Sequence changes in a minibinder against RodA

The target was rod shape-determining protein RodA from Woeseia oceani.

Target sequence: MTALGACGNNDKGQTQEAAPAASSTAPTALPRSTAPQAARLYFIEPTDGATVTSPVRIEFGLDGMDVVPAGTEAPMSGHHHVIIDAELPAFDQPIPADEHHVHFGDGRTVTDLPLAPGEHTLQLLLGDHLHIPHQPPVSSEVITITVE

Starting binder sequence: NIIFAFNRLYNRYSRRGSAREQAELYMMMDEGEREFRRYLRRRGLTPEEAEENEEEFVEFMEEFLRRARRR

Computed backbone of the complex, before any changes:
Amino acid sequence: MTALGACGNNDKGQTQEAAPAASSTAPTALPRSTAPQAARLYFIEPTDGATVTSPVRIEFGLDGMDVVPAGTEAPMSGHHHVIIDAELPAFDQPIPADEHHVHFGDGRTVTDLPLAPGEHTLQLLLGDHLHIPHQPPVSSEVITITVE
Amino acid sequence: NIIFAFNRLYNRYSRRGSAREQAELYMMMDEGEREFRRYLRRRGLTPEEAEENEEEFVEFMEEFLRRARRR
Repeated sequence: MTALGACGNNDKGQTQEAAPAASSTAPTALPRSTAPQAARLYFIEPTDGATVTSPVRIEFGLDGMDVVPAGTEAPMSGHHHVIIDAELPAFDQPIPADEHHVHFGDGRTVTDLPLAPGEHTLQLLLGDHLHIPHQPPVSSEVITITVE
Repeated sequence: NIIFAFNRLYNRYSRRGSAREQAELYMMMDEGEREFRRYLRRRGLTPEEAEENEEEFVEFMEEFLRRARRR
């Protein structure tokens, strides 16, 4: 029970936050880069519902921001990550890299992604120079494809 | 293809790291990939050949990371 010594900032409507939601730390958040509210990220390919073969060609669409290689810090820029068969990750940490999360740090805007046969969901998410999602996050809708 | 080889190595070395350590590893591995692609280009390989060179990528990256993590 620890955290309660800190207050949190709920002074309204509650007796006391039990929440230690405070600042503890499980991890220390890194600064997040800003994205314009009008940024749009979407699949040019594949389309939702498509049946495709592996490797799956993905072409990324991005309006309102520039694609640059990872490690380049520039305003209104980032590089593509693809989320496979999973929900969006936490936005205050680097995007994972595993079977469900791949990235293209060279700044490519088209790629061929090997996927096993079967149905998959895909969703795009932009990462900044530290591989952290922007604020607000720049992500696409989820699409579902079938890989033969 | 080296897309998932990168991820397997990242996941192996990032276990239990803080967010800052994860970001540092990511950036280090991106630098290693850039060095790998430069090395293959100097040997005359095309970008497509580089992308398919998974085993050499893994060996190169493991050595790159060992040098970077030496105390």

All structures and effects on binding were computed, not measured.

(1) Changing binder Met27 to Tyr and Asp30 to Glu sharply lowered predicted affinity relative to the starting baseline. In helix 2, Met27 had rested against target Leu130, and Asp30 had hydrogen-bonded to target His103 and His131. The mutant could not be placed reliably, perhaps because the longer side chains did not fit.

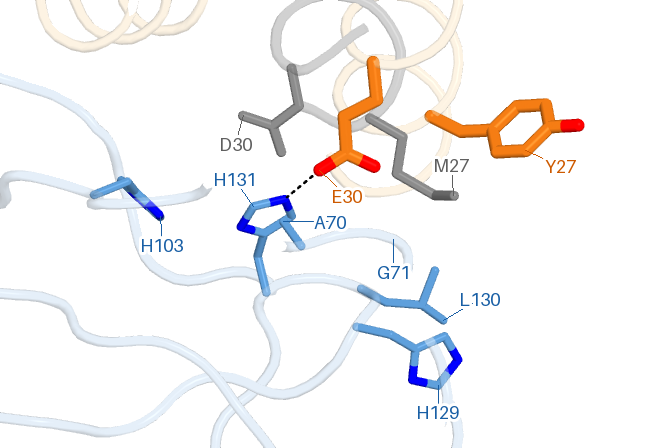
Asp30 to Glu and Met27 to Tyr near target His103, Leu130 and His131, with old side chains gray, new ones orange and target residues blue. The close-ups each come from a single predicted structure, whose polar contacts are dashed; the discussion ignores those that don't recur across predictions.

(2) Binder Phe4 to Arg, Arg20 to Lys and Glu51 to Lys had a strongly negative predicted effect. Arg4 lost the ring's packing against target Glu99, Val102 and Leu113, and charge reversal at position 51 removed a salt bridge to target Arg108. Lys20 still met target Leu30, but the binder shifted.

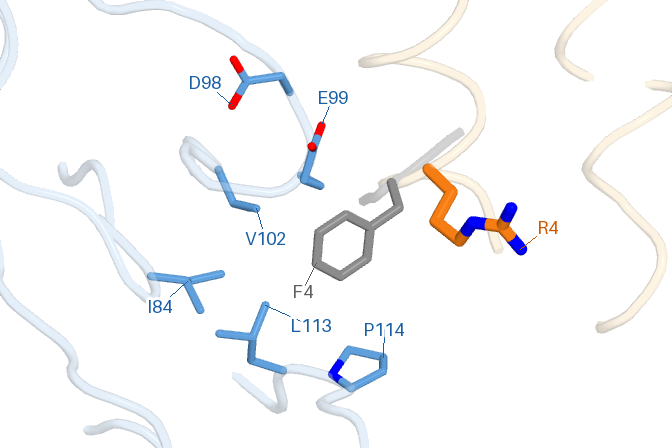
Phe4 to Arg, with target Glu99, Val102 and Leu113.

(3) Binder Phe6 to Pro with Arg20 to His was predicted to be highly deleterious. The original residues had contacted target His103 and Leu30, respectively, and no dependable complex emerged without them. Proline, lacking a backbone amide hydrogen, may have disturbed helix 1.

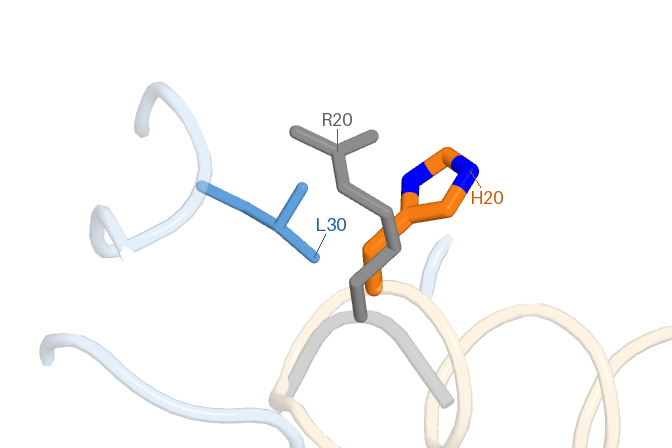
Arg20 to His, with target Leu30.

(4) With binder Arg37 to Lys and Asn53 to Arg, predicted affinity rose, and this mutant became the baseline. Lys37 in helix 2 remained near the like charge of target Arg108 but gained a salt bridge to target Asp106. That pairing may explain the gain, although an indirect effect of loop position 53, which made no stable target contact, was not excluded.

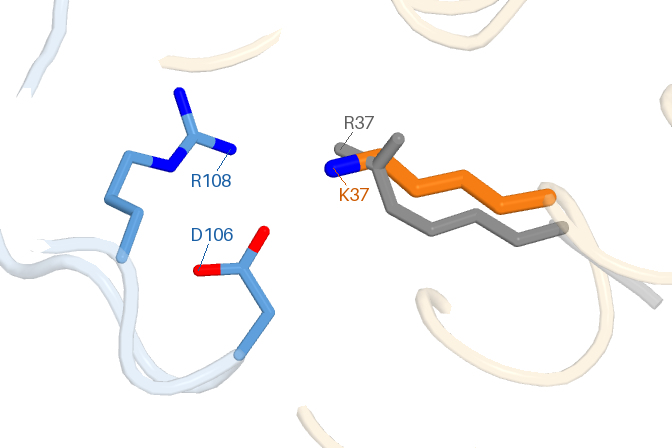
Arg37 to Lys, with target Asp106 and Arg108.

(5) Binder Asn7 to Tyr, Tyr10 to Ile and Gln22 to Tyr caused a large fall in predicted affinity. Tyr7 gave up the asparagine's hydrogen bonds to the target backbone at Asp98 and His101, and binder Ile3 and Phe4 lost some packing. Ile10 still touched target Ala97, and Tyr22 gained a hydrogen bond to that residue's backbone, apparently without compensating.

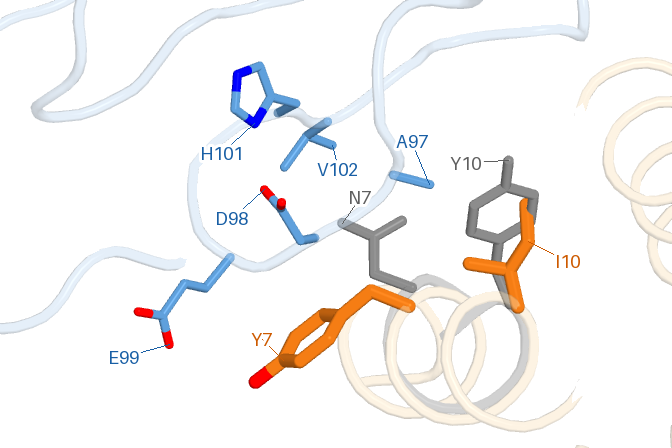
Asn7 to Tyr and Tyr10 to Ile, with target Ala97, Asp98 and His101.

(6) The predicted effect of binder Asn11 to Gly and Ala23 to Phe was strongly negative. Asn11 had hydrogen-bonded to the backbone of target Ala97, and Ala23 had lain against target Leu130. The mutant's placement was uncertain; glycine may have loosened helix 1, or phenylalanine may have crowded the interface.

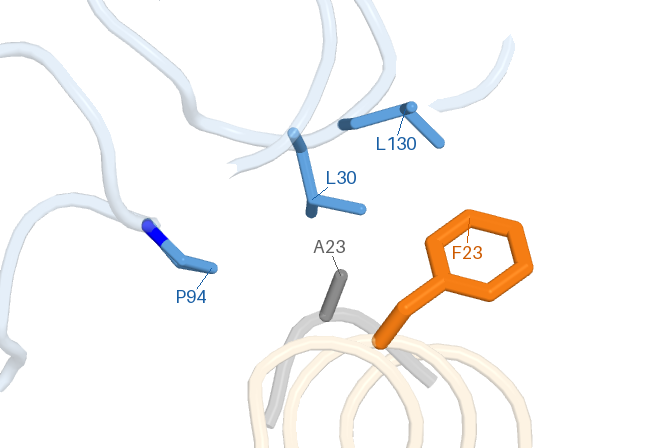
Ala23 to Phe, with target Leu30, Pro94 and Leu130.

(7) Changing binder Glu33 to Tyr, Lys37 to Arg and Glu51 to Leu greatly reduced predicted affinity. Target Arg108 had formed a salt bridge with binder Glu51 and grazed binder Glu33, while Lys37 had paired with target Asp106. No reliable binding mode remained, possibly because this charged network was dismantled.

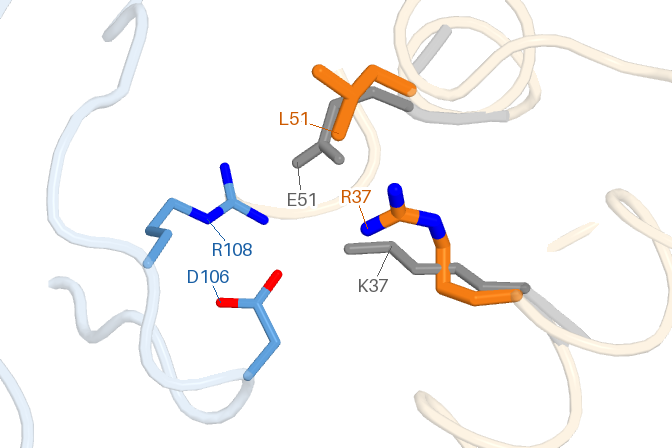
Lys37 to Arg and Glu51 to Leu, overlaid on the baseline pose, with target Asp106 and Arg108.

(8) Binder Asn1 to Ile with Tyr10 to Ile was predicted to be very deleterious. Position 1 lost contact with target Pro114, whereas Ile10 stayed against target Ala97. Binder Ile3, Phe4 and Asn11 also lost interactions, suggesting that helix 1 was less well seated.

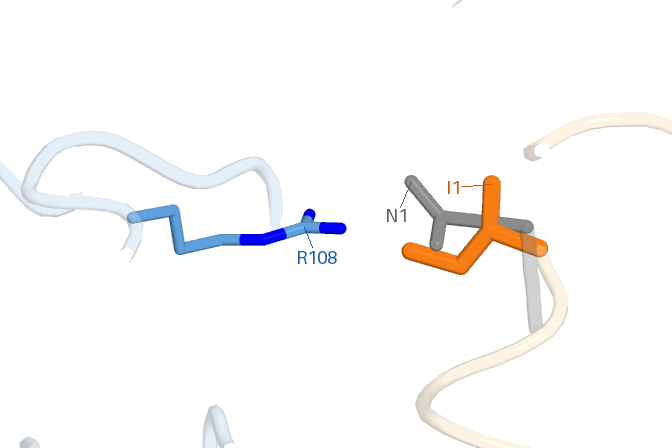
Asn1 to Ile, with target Arg108 and the earlier binder overlaid on the new pose.

(9) Binder Ile3 to Phe with Asn7 to Gly was predicted to be beneficial, and both changes entered the baseline. Phe3 kept the hydrophobic contacts with target Val102 and Phe104, though not Leu113. Gly7 only brushed target Ala97 and Asp98, forfeiting the asparagine's hydrogen bonds. Contacts were mostly lost, so they did not readily explain the gain.

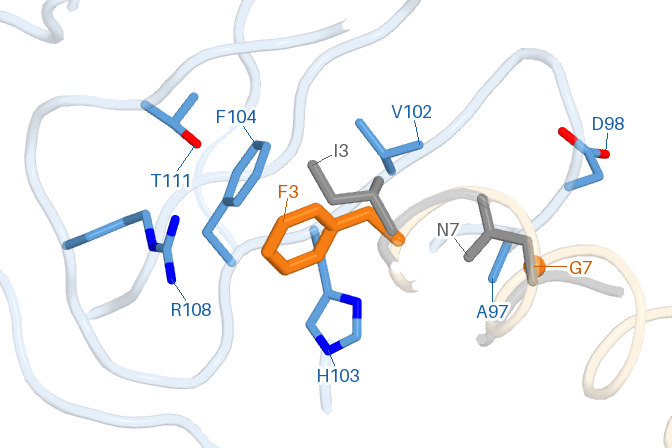
Ile3 to Phe and Asn7 to Gly, with target Ala97, Asp98, Val102 and Phe104.

(10) After binder Phe4 to Tyr and Asp30 to Leu, predicted affinity fell steeply. Phe4 had occupied a largely nonpolar patch including target Ile84, Val102, Leu113 and Pro114, where a hydroxyl may be costly to bury. Leucine could not reproduce the aspartate's hydrogen bonds to the target histidines, and the complex was poorly defined.

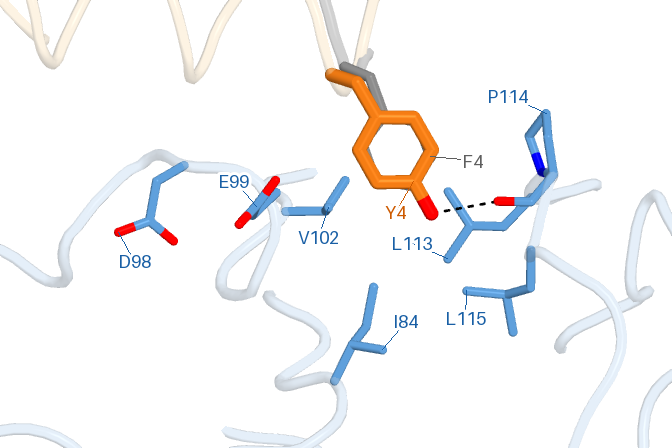
Phe4 to Tyr, with target Ile84, Val102, Leu113 and Pro114.

(11) Combining binder Gln22 to His with Asp30 to Leu had a large negative predicted effect. Gln22 had leaned on target Pro94, and the mutant had no trustworthy placement. The recurrence with Leu30 suggested that target His103 and His131 needed a polar partner, although that change was never tested alone.

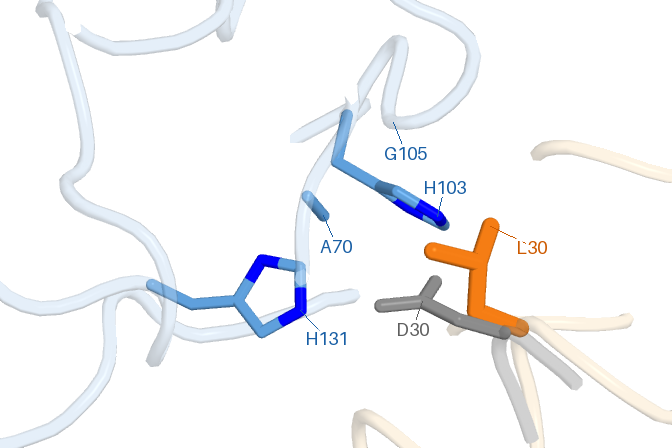
Asp30 to Leu, with target His103 and His131.

(12) Reverting binder Phe3 to Ile while changing Tyr10 to Val lowered predicted affinity substantially. Ile3 regained target Leu113 and Val10 retained target Ala97, but binder Tyr26 lost its packing against target Ile95. These modest differences hardly explained so large a fall; valine's low helix propensity may have contributed.

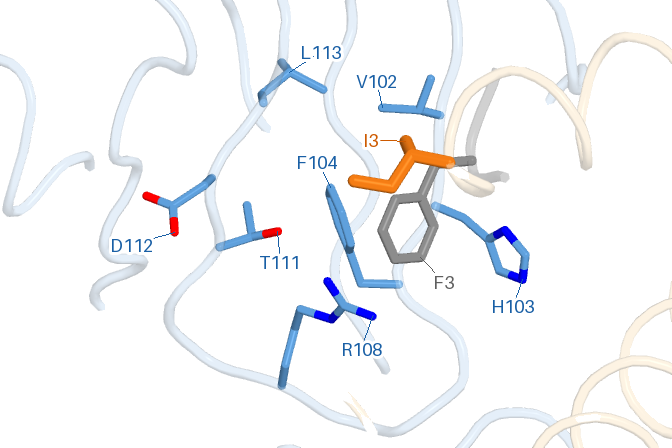
Phe3 to Ile, with target Val102, Phe104 and Leu113.

(13) Binder Ala19 to Tyr, Gln22 to Val and Asp30 to Thr were together predicted to be highly deleterious. Tyr19 met target Leu30, Gln93 and Pro94 more fully than alanine had, but Val22 lost target Pro94. Thr30 kept the hydrogen bond to target His131 but not His103, and binder Tyr26 lost part of its hold on the target loop.

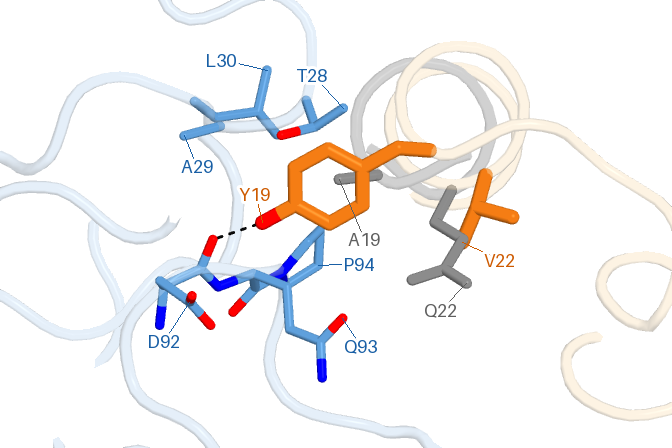
Ala19 to Tyr and Gln22 to Val, with target Leu30, Gln93 and Pro94.

(14) With binder Phe6 to Glu and Tyr26 to Ser, predicted affinity dropped sharply. Tyr26 had nestled among target Pro94, Ile95, Ala97, His103 and His131 while hydrogen-bonding to the target backbone at Ile95 and Pro96. The much shorter serine reached only target His131. Glu6 lost the ring's contact with target Ala97 and scarcely reached target His103.

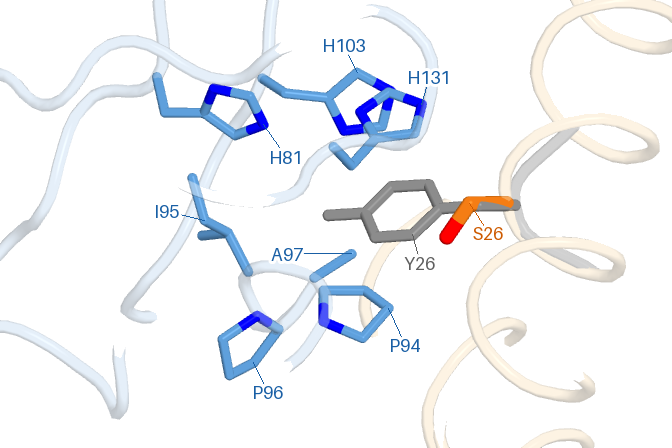
Tyr26 to Ser, with target Pro94 through Ala97, His103 and His131.

(15) The predicted effect of binder Phe4 to Glu and Arg34 to Leu was very negative. Glu4 made no lasting target contact, consistent with a carboxylate being ill suited to the nonpolar patch. Position 34 lost only a marginal contact with target Ala70, making loss of the ring the likelier cause.

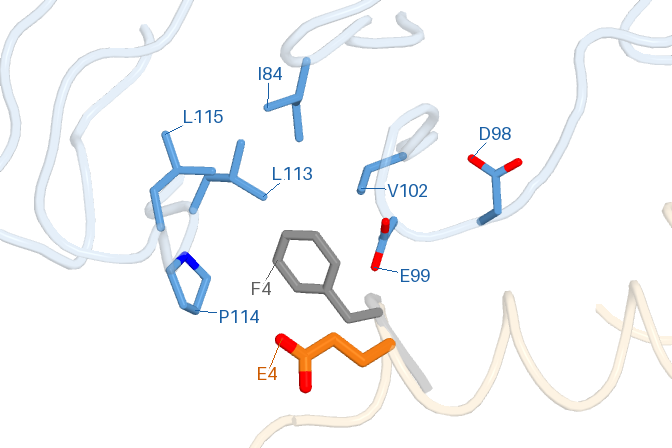
Phe4 to Glu, with target Ile84, Glu99, Val102 and Leu113.

(16) Binder Asn11 to Asp, Gly17 to Leu and Leu40 to Met had a positive predicted effect and were carried into the baseline. Asp11 kept the contact with target Asp98 despite their like charges, and binder Tyr10 gained packing against target Pro96. Neither loop position 17 nor helix position 40 engaged the target steadily, so the contacts left the gain largely unexplained.

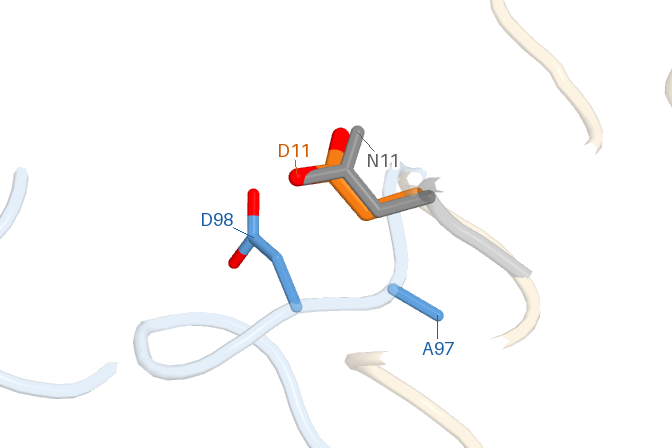
Asn11 to Asp, with target Ala97 and Asp98.

(17) Changing binder Asn1 to Leu and Gly7 to Arg made predicted affinity fall far below the baseline. Asn1 had touched target Pro114, and Gly7 had sat beside target Ala97 and Asp98. No convincing complex was obtained, perhaps because arginine, like tyrosine earlier, was too bulky for position 7.

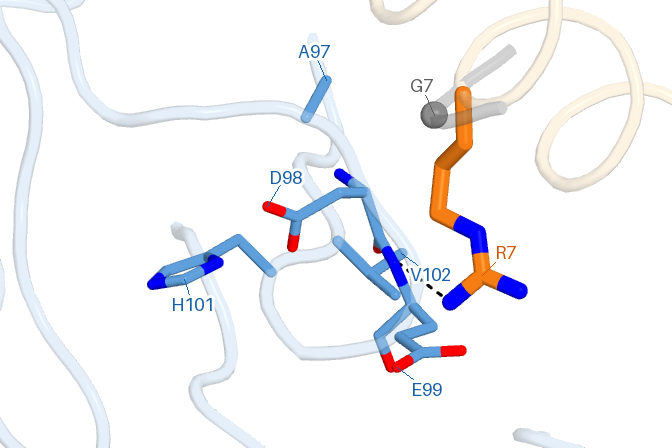
Gly7 to Arg, with target Ala97, Asp98 and Glu99.

(18) Binder Tyr10 to Arg, Asp11 to Thr and Arg20 to Leu were predicted to be strongly deleterious. Arg10 kept target Ala97 but lost Pro96, Thr11 hydrogen-bonded to the backbone of target Ala97, and Leu20 retained target Leu30. Binder Gln22 and Tyr26 lost packing against target Pro94 and Ile95, respectively, suggesting a looser fit along that loop.

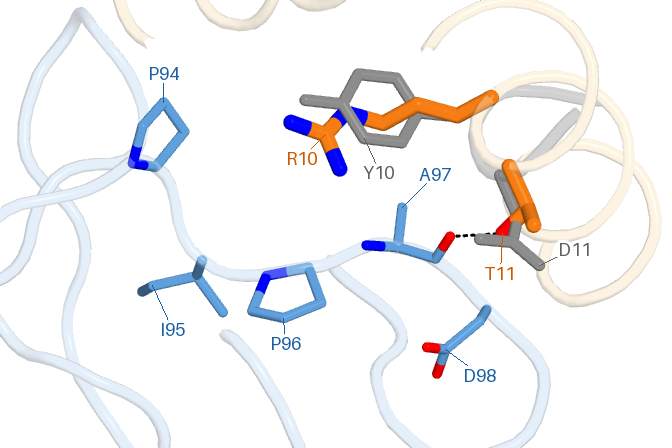
Tyr10 to Arg and Asp11 to Thr, with target Pro94 through Asp98.

The best design was mutant 16, which combined Ile3 to Phe, Asn7 to Gly, Asn11 to Asp, Gly17 to Leu, Arg37 to Lys, Leu40 to Met and Asn53 to Arg. Its predicted affinity was far above that of the starting binder, and its interface was modelled with confidence.

Final binder sequence: NIFFAFGRLYDRYSRRLSAREQAELYMMMDEGEREFKRYMRRRGLTPEEAEEREEEFVEFMEEFLRRARRR

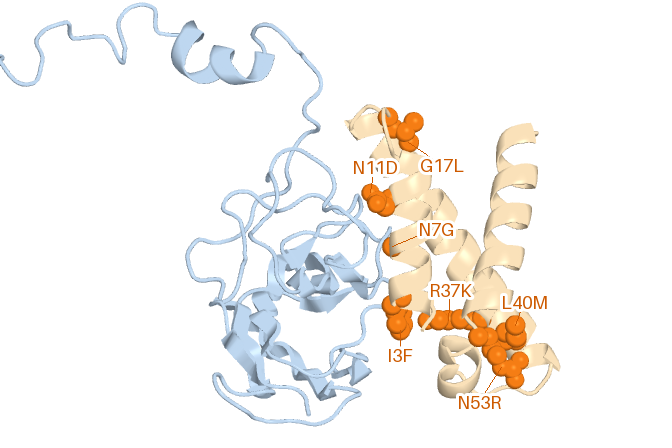
The final complex, with the target pale blue, the binder pale orange and side chains that differ from the start as orange spheres.

Every mutant carried several changes, so preferences at single positions remained inferences. The predictions favored an aromatic face on binder helix 1: Phe3 against target Phe104, Phe4 in the patch around target Val102 and Leu113, and Phe6 and Tyr10 beside target Ala97. In helix 2, they favored Tyr26, able both to pack and to hydrogen-bond along the target loop from Pro94 to Ala97, and the short carboxylate of Asp30 facing target His103 and His131. Binder Lys37 and Glu51 supplied complementary charges for target Asp106 and Arg108. The predictions disfavored mutants with polar or charged groups at binder position 4, bulk at position 7, nonaromatic residues at positions 6, 10 or 26, any tested replacement of Asp30, or loss of the acid at position 51.